The target is dCTP deaminase.

Target sequence: MILSDKDIKKAIKEKEIIISPIEKDAIGSASVDLCLDGELLFYSNEDKAIDVRNPDTYSNLKKITFKDDEKIVLFPGMFVLGVTKESVELPANIAARIDGRSSLGRLGLGIHSTSGHIDPGFKGKIVLEISNINFKPIIIYKGLKICQLVFEKLESPTTIPYNEKKNARYKDVKTVEGSKL

Starting binder: MEIDLKNGILKIGKVIFLFNPEQVDQLYEAEEPLDEDDYDVEFDEDDDTYTFSVGGYKVIYDKEKNKIIIEKEEE

This is the structural model for those sequences.
């Protein structure tokens, strides 16, 4: 069952779902808008190809931060990792799905999550894979509404929530992170 | 102007350009850094280029060559 605005508000009030911070008008009819935080991570310009079997080829990442009054101009072909401003914590009986915003996709701003499905028991910020696949430069900024969450109640609580998985790679993400293959 | 060409980062005032450094064809290097003022950003496009004018500099993307030129505006 997808949570409506009333269900989302109730779940937040009862601390069943924790979203921090949450913008005043973030709750839609059946979703919560999430905003881009002022951090980006991208690969250093080294001469080596990325070899997925060799972590040394993708461990050298550059991080930048940017303020509320700063603008990022992404030239065509740029790929960066971003992170949501909001941290999200889900109980064992609620999962979430990340929905992109079609308005941004139509501009050629590709936005994917490390996981489009967010497991019950997840805690942390959401890492975003951001690409300019247009032939035009694209301007982005801190606080841009970049995706939305849709919450779904499970028929039964999971017995293996994300926060209890021994091998979970991205527990309690507080800042933008690269791949942990 | 603050530039990290290795990583494809150019900051002019409050504007941060992110680009592939292998695309840079010409680079004017400022002798003194700009302050962090909120300079007006002017955008211009013609058939061949996209040009951002900010803080006394032009950042030009050549569409055909897929190259970036960074110039100081003429006085």
């Amino acid at each position: 069952m997808i949570l409506s605005d009333k269900d989302i508000k109730k779940a937040i009030k009862e601390k069943e779902i924790i979203i921090s911070p949450i913008e005043k008008d973030a709750i839609g009819s059946a979703s919560v808008d999430l905003c881009l935080d002022g951090e980006l991570l991208f690969y250093s310009n080294e001469d080596k190809a990325i070899d997925v079997r060799n972590p040394d080829t993708y461990s050298n990442l550059k991080k930048i931060t940017f303020k509320d009054d700063e603008k990022i101009v992404l030239f065509p072909g740029m790929f960066v990792l971003g992170v949501t401003k909001e941290s999200v914590e889900l109980p064992a009986n609620i999962a979430a799905r990340i929905d992109g915003r079609s308005s941004l996709g139509r501009l050629g701003l590709g936005i994917h999550s490390t996981s489009g499905h967010i497991d019950p028991g997840f805690k942390g910020k959401i890492v975003l894979e951001i690409s300019n696949i247009n032939f035009k430069p694209i301007i982005i900024y801190k606080g841009l509404k970049i995706c939305q969450l849709v919450f779904e109640k499970l028929e039964s609580p999971t017995t293996i929530p994300y926060n209890e998985k021994k091998n979970a790679r991205y527990k309690d993400v507080k800042t933008v992170e690269g791949s942990k293959l | 102007m603050e530039i990290d060409l290795k990583n494809g980062i150019l900051k002019i005032g409050k504007v941060i350009f992110l680009f592939n450094p292998e695309q840079v064809d010409q680079l004017y290097e400022a002798e003194e850094p700009l302050d962090e003022d909120d300079y007006d950003v002017e955008f211009d496009e013609d058939d061949d280029t996209y040009t951002f004018s900010v803080g006394g500099y032009k950042v030009i993307y050549d569409k055909e060559k897929n190259k970036i030129i960074i110039e100081k505006e003429e006085e």

All structures and binding effects here are computed predictions, not measurements.

Round 1 introduces I9D, K14R and E36I into the starting binder, our initial template, and predicted binding weakens. R14 keeps the lysine's salt bridge to target D69, but I36 gives up the one to target K67. D9 pairs with target K62, yet sets a charge against the target's F42 ring, which may cost more than it earns.

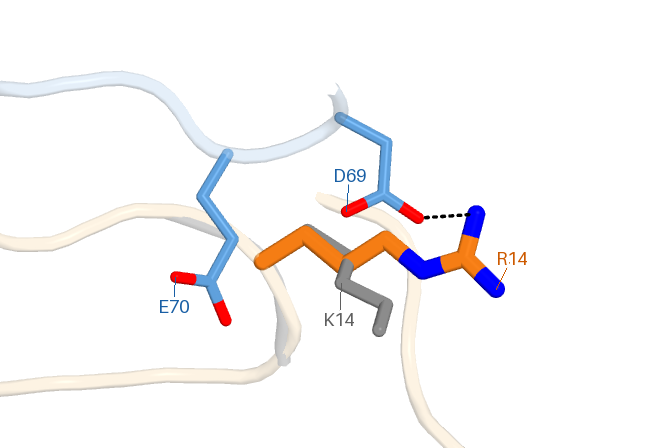
K14R beside target D69 and E70, with the old side chain gray, the new one orange and target residues blue. Throughout, dashed lines are the polar contacts of just the one model drawn; the text follows the consensus of the predictions, so the two can differ.

Round 2 tests F19Y, P21D and I68M, and the variant is predicted to bind less strongly than the template. Positions 19 and 68 still meet target F75, and 21 still meets target N45. Binder V59 loses F75 while backbone hydrogen bonds appear elsewhere, so the contacts offer no clear explanation.

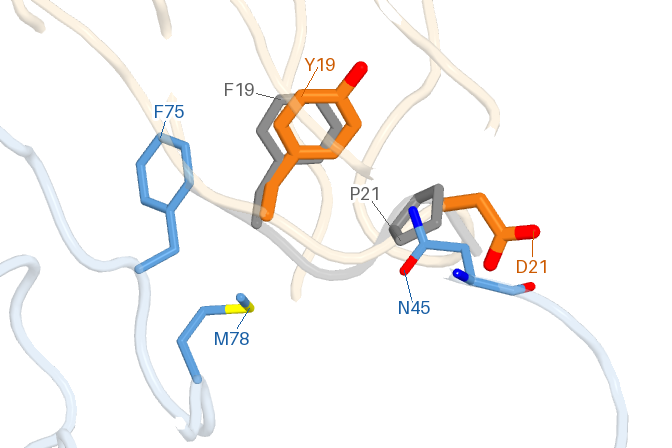
F19Y and P21D with target N45, F75 and M78.

Carrying K6L, K14R, L18M and P21N in round 3, the modelled complex appears less stable. Binder L18 sits on a strand that pairs with the target's backbone, its side chain in a hydrophobic pocket of target F42, I64, I72 and L74. Methionine also reaches M78 and V80, but its flexibility may offset that reach.

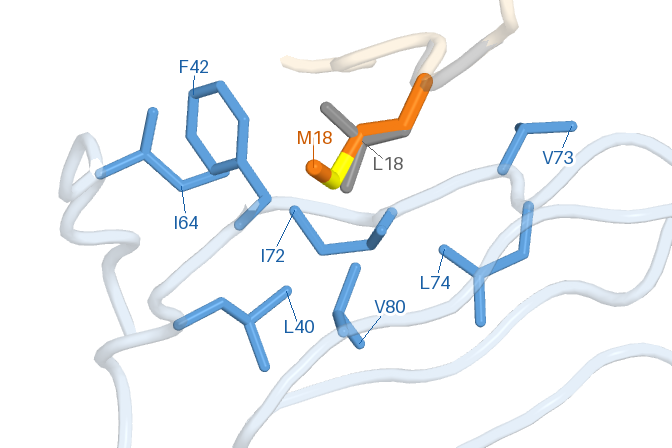
L18M among target F42, I64, I72, L74 and V80.

Once round 4 brings in N20T, P21K, E31G and V59Y, the design becomes a tighter predicted binder and the new template. T20 rests against target G77 and M78, where asparagine only brushed M78. K21 reaches past target N45 to the oppositely charged D47, and the larger Y59 spans target F75 and P137. G31 stays off the interface. Any of these gains could be responsible.

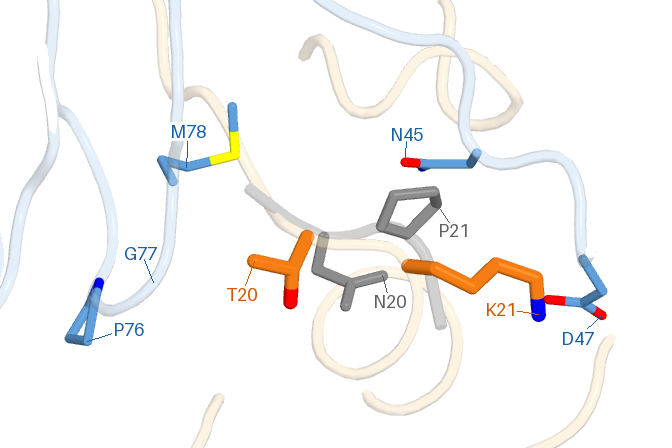
N20T and P21K with target N45, D47, G77 and M78.

Round 5 tries G8A, F19W and Q23G, and predicted binding falls far below the template's. No reliable bound arrangement emerges, so only the old contacts can guide us. Binder F19 and Q23 both lay against target F75, and Q23 hydrogen-bonded to the backbone of P76. Glycine cannot replace that side chain, and tryptophan may be too bulky.

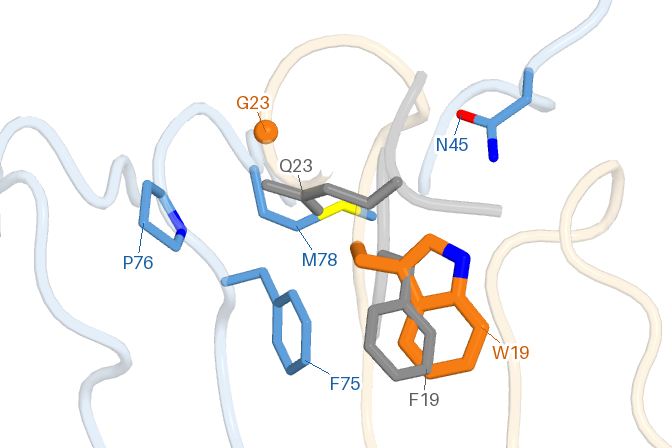
F19W and Q23G with target F75 and P76.

With V15I and F17Y in round 6, the modelled complex looks far less stable. Y17 still lies on target V73 and F75, but I15 only grazes target K71, and binder N66 loses its backbone hydrogen bond there. Extra bulk or a poorly accommodated hydroxyl might disturb the paired strands.

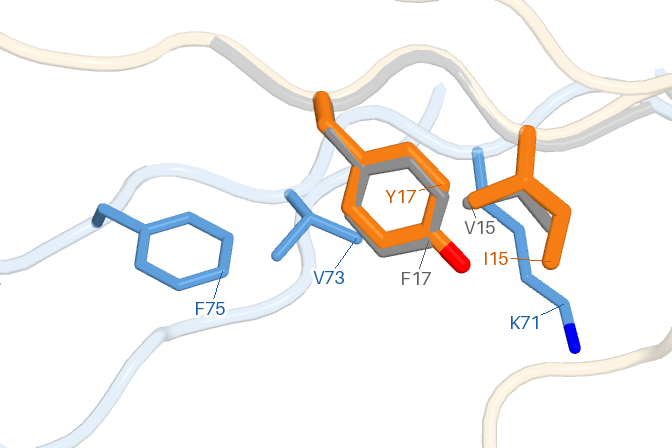
F17Y and V15I with target K71, V73 and F75.

After K6M, G8E, L18K and F52Y in round 7, the design is expected to be a much weaker binder. It cannot be placed dependably on the target. My main suspect is K18, which would bury a charge in the pocket that leucine filled, though the other edits may contribute.

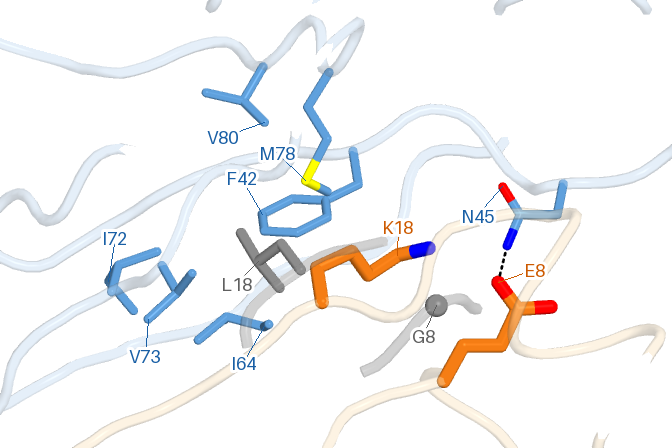
L18K and G8E with target F42, N45, I64 and I72.

Round 8 combines V54I, N66L and I70M, and this variant is predicted to bind more strongly, so it becomes the template. Binder I70 made no lasting contact, whereas the longer methionine lies along the target loop of F135, K136 and P137. Binder Y57 now meets F135 too, and I54 stays on target F75. The added nonpolar coverage plausibly outweighs the hydrogen bond to target K71 that L66 loses.

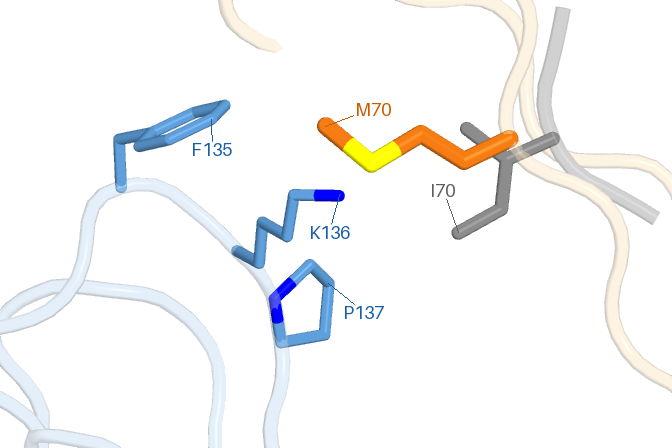
I70M with target F135, K136 and P137.

Carrying L5R, L18F, F19Y and L66M, the round 9 complex is computed to be far less stable. Its binding geometry is too uncertain to read contacts from. Positions 5 and 66 had little or no contact, so I would look first at the larger side chains facing the target's pocket and F75.

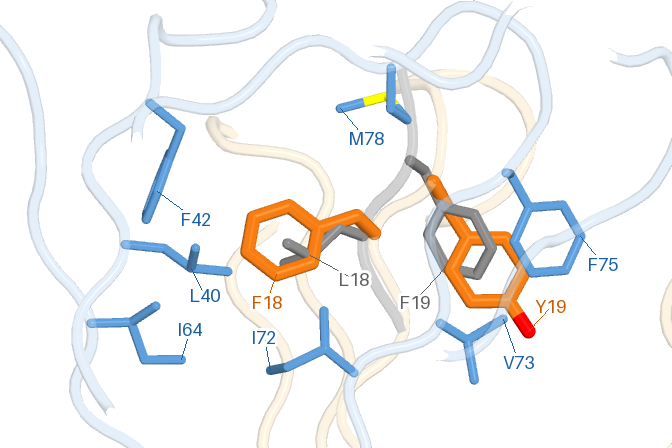
L18F and F19Y with target F42, I64, I72 and F75.

Once K11E, I16V and Q23E go in for round 10, predicted binding becomes much weaker. V16 preserves the strand pairing and the contact with target I72. However, E11 replaces a salt bridge to target E70 with like charges side by side. E23 also loses the bond to target P76, probably because a carboxylate cannot donate to a backbone carbonyl as glutamine can.

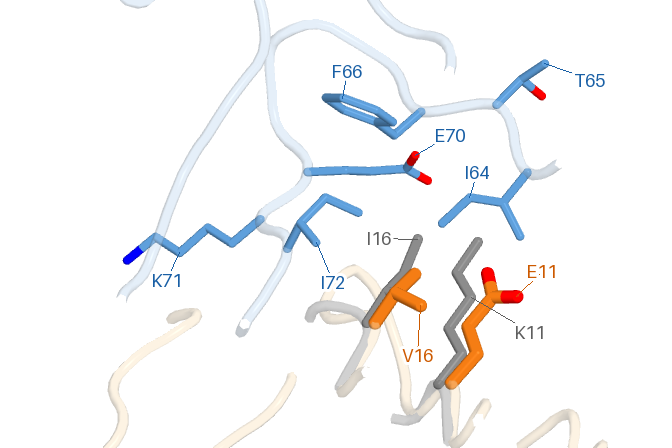
I16V and K11E with target E70, K71 and I72.

The round 11 variant, L18S with Q23V, is expected to bind far less strongly. S18 keeps the backbone hydrogen bonds but is too short to reach target I64 and I72, while V23 lets go of target F75 and P76. Strand pairing alone seems unable to make up for these losses.

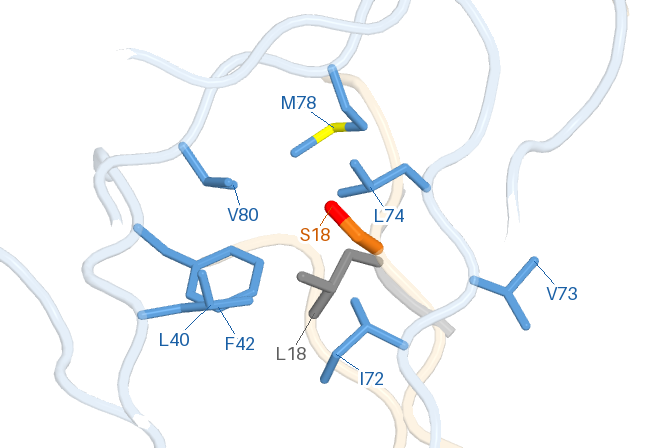
L18S among target F42, I72, L74 and M78.

With F17D and I68V in round 12, the modelled complex appears far less stable. No convincing docked structure is found. Binder F17 covered target V73, and aspartate would bring a charge to that greasy surface. Binder I68 was only marginally in contact, making it the less likely cause.

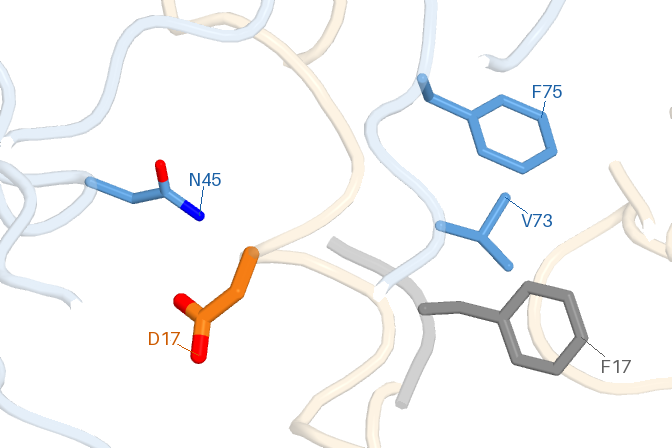
F17D with target V73 and F75, the variant overlaid on the template's pose.

Round 13 introduces N7D and K21P, and predicted binding is neither tighter nor weaker, so the template stays. D7 gains a salt bridge to target K62, while P21 keeps target N45 but loses the bridge to D47. The changes may cancel, or both exposed pairs may matter little.

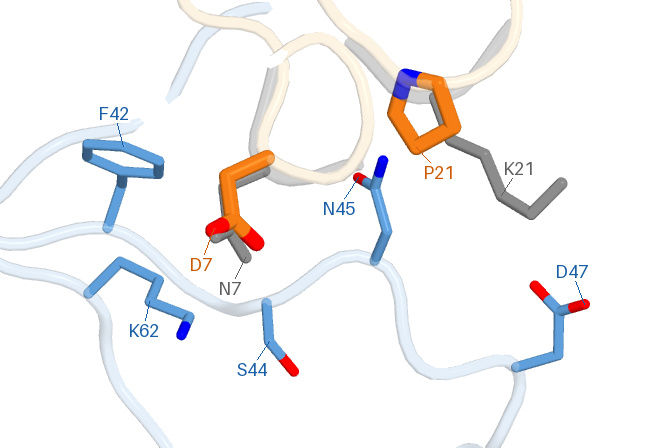
N7D and K21P with target N45, D47 and K62.

Round 14 pairs V15A with L66D, and the variant is predicted to bind more strongly, making it the next template. The small A15 settles against target K71, which valine by now only skimmed. Where L66 had no stable partner, D66 makes both a salt bridge and a backbone hydrogen bond with that lysine. Binder I68 also gains target I139. A closer fit around K71 is the likely benefit.

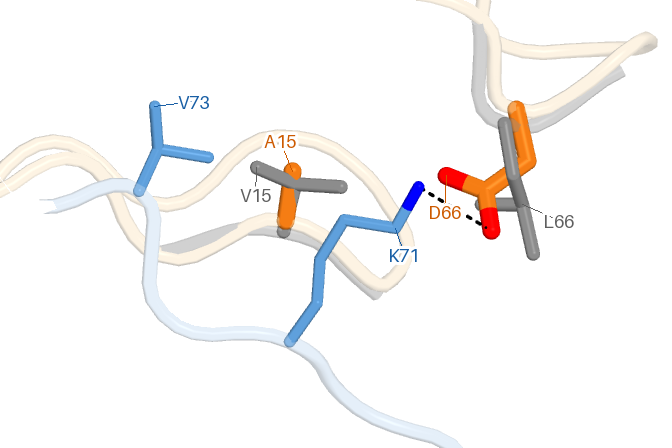
V15A and L66D with target K71 and V73.

Carrying L5Q, K11R and D66H in round 15, the modelled complex appears about as stable as the template, which is kept. R11 preserves the salt bridge to target E70, and Q5 adds a backbone hydrogen bond with target N45. H66 retains the backbone bond to target K71 without the salt bridge, suggesting that this charge pair is replaceable.

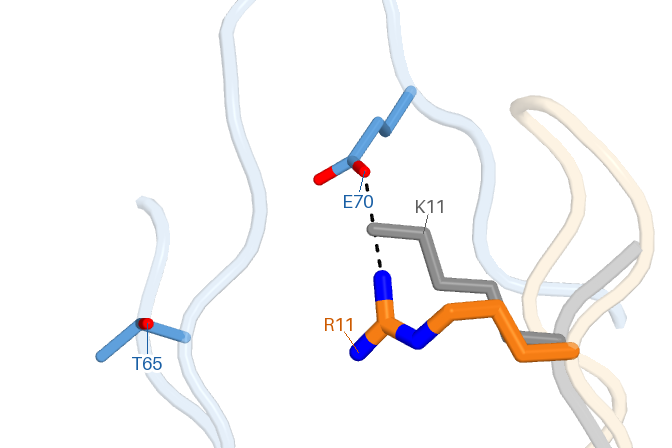
K11R with target T65 and E70.

Once N7T, K21L and Q23N are introduced in round 16, the design becomes a weaker predicted binder. T7 stays against target K62, L21 loses the bridge to target D47, and the shorter N23 touches target F75 but misses the bond to P76. Since round 13 lost the D47 bridge without a net penalty, I lean toward position 23 as the cause.

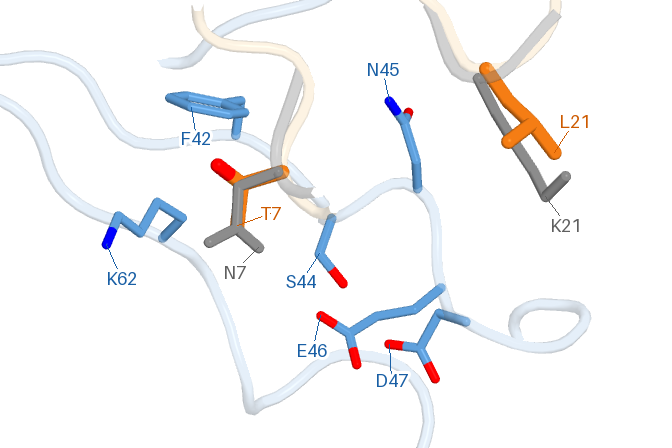
N7T and K21L with target N45, D47 and K62.

Round 17 tests I9E, K14N, L18F and V24L, and the variant is expected to bind less strongly. N14 keeps the backbone pairing with target K71, and L24 remains peripheral. F18 extends to target L40 and V80, so a ring can fit the pocket, though perhaps with strain. E9 largely withdraws from target F42 and K62, which isoleucine covered.

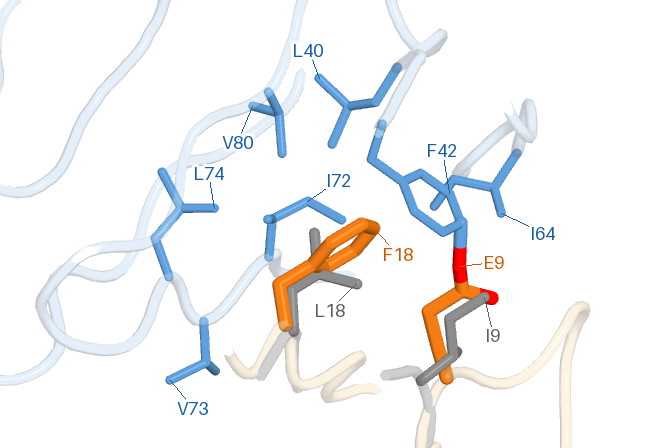
L18F and I9E with target L40, F42, I64 and V80.

The best design overall is the round 14 template, with a confidently modelled interface and far better predicted binding than the start. It carries V15A, N20T, P21K, E31G, V54I, V59Y, N66D and I70M.

Final binder: MEIDLKNGILKIGKAIFLFTKEQVDQLYEAGEPLDEDDYDVEFDEDDDTYTFSIGGYKYIYDKEKDKIIMEKEEE

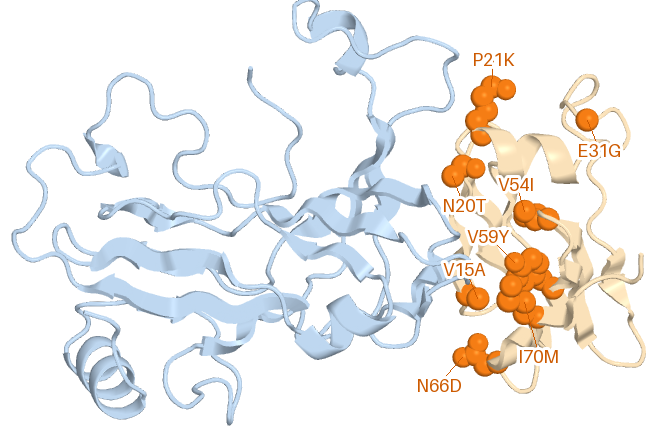
The final complex, target pale blue and binder pale orange, with side chains that differ from the start as orange spheres.

For this target, the predictions favor a binder strand whose residues 14, 16 and 18 pair with the backbone of target K71, V73 and F75. They favor leucine at 18 in the hydrophobic pocket, isoleucine at 9 over target F42, and phenylalanines at 17 and 19 against target V73 and F75. Binder F52, I54 and Y59 complete the cover around F75, while M70 extends it to the target's F135 to P137 loop and T20 to M78.

Among the polar contacts, they favor glutamine at 23 for the backbone of target P76 and a positive residue at 11 facing E70. Target K71 appears to suit a small residue at 15 and a hydrogen-bonding one at 66.

They disfavor charges at binder positions 9, 17 and 18, an acid at 11, and replacing L18 or Q23, even with residues that touch more of the target. Every round changes several residues together, so these preferences are inferences from the pattern across variants.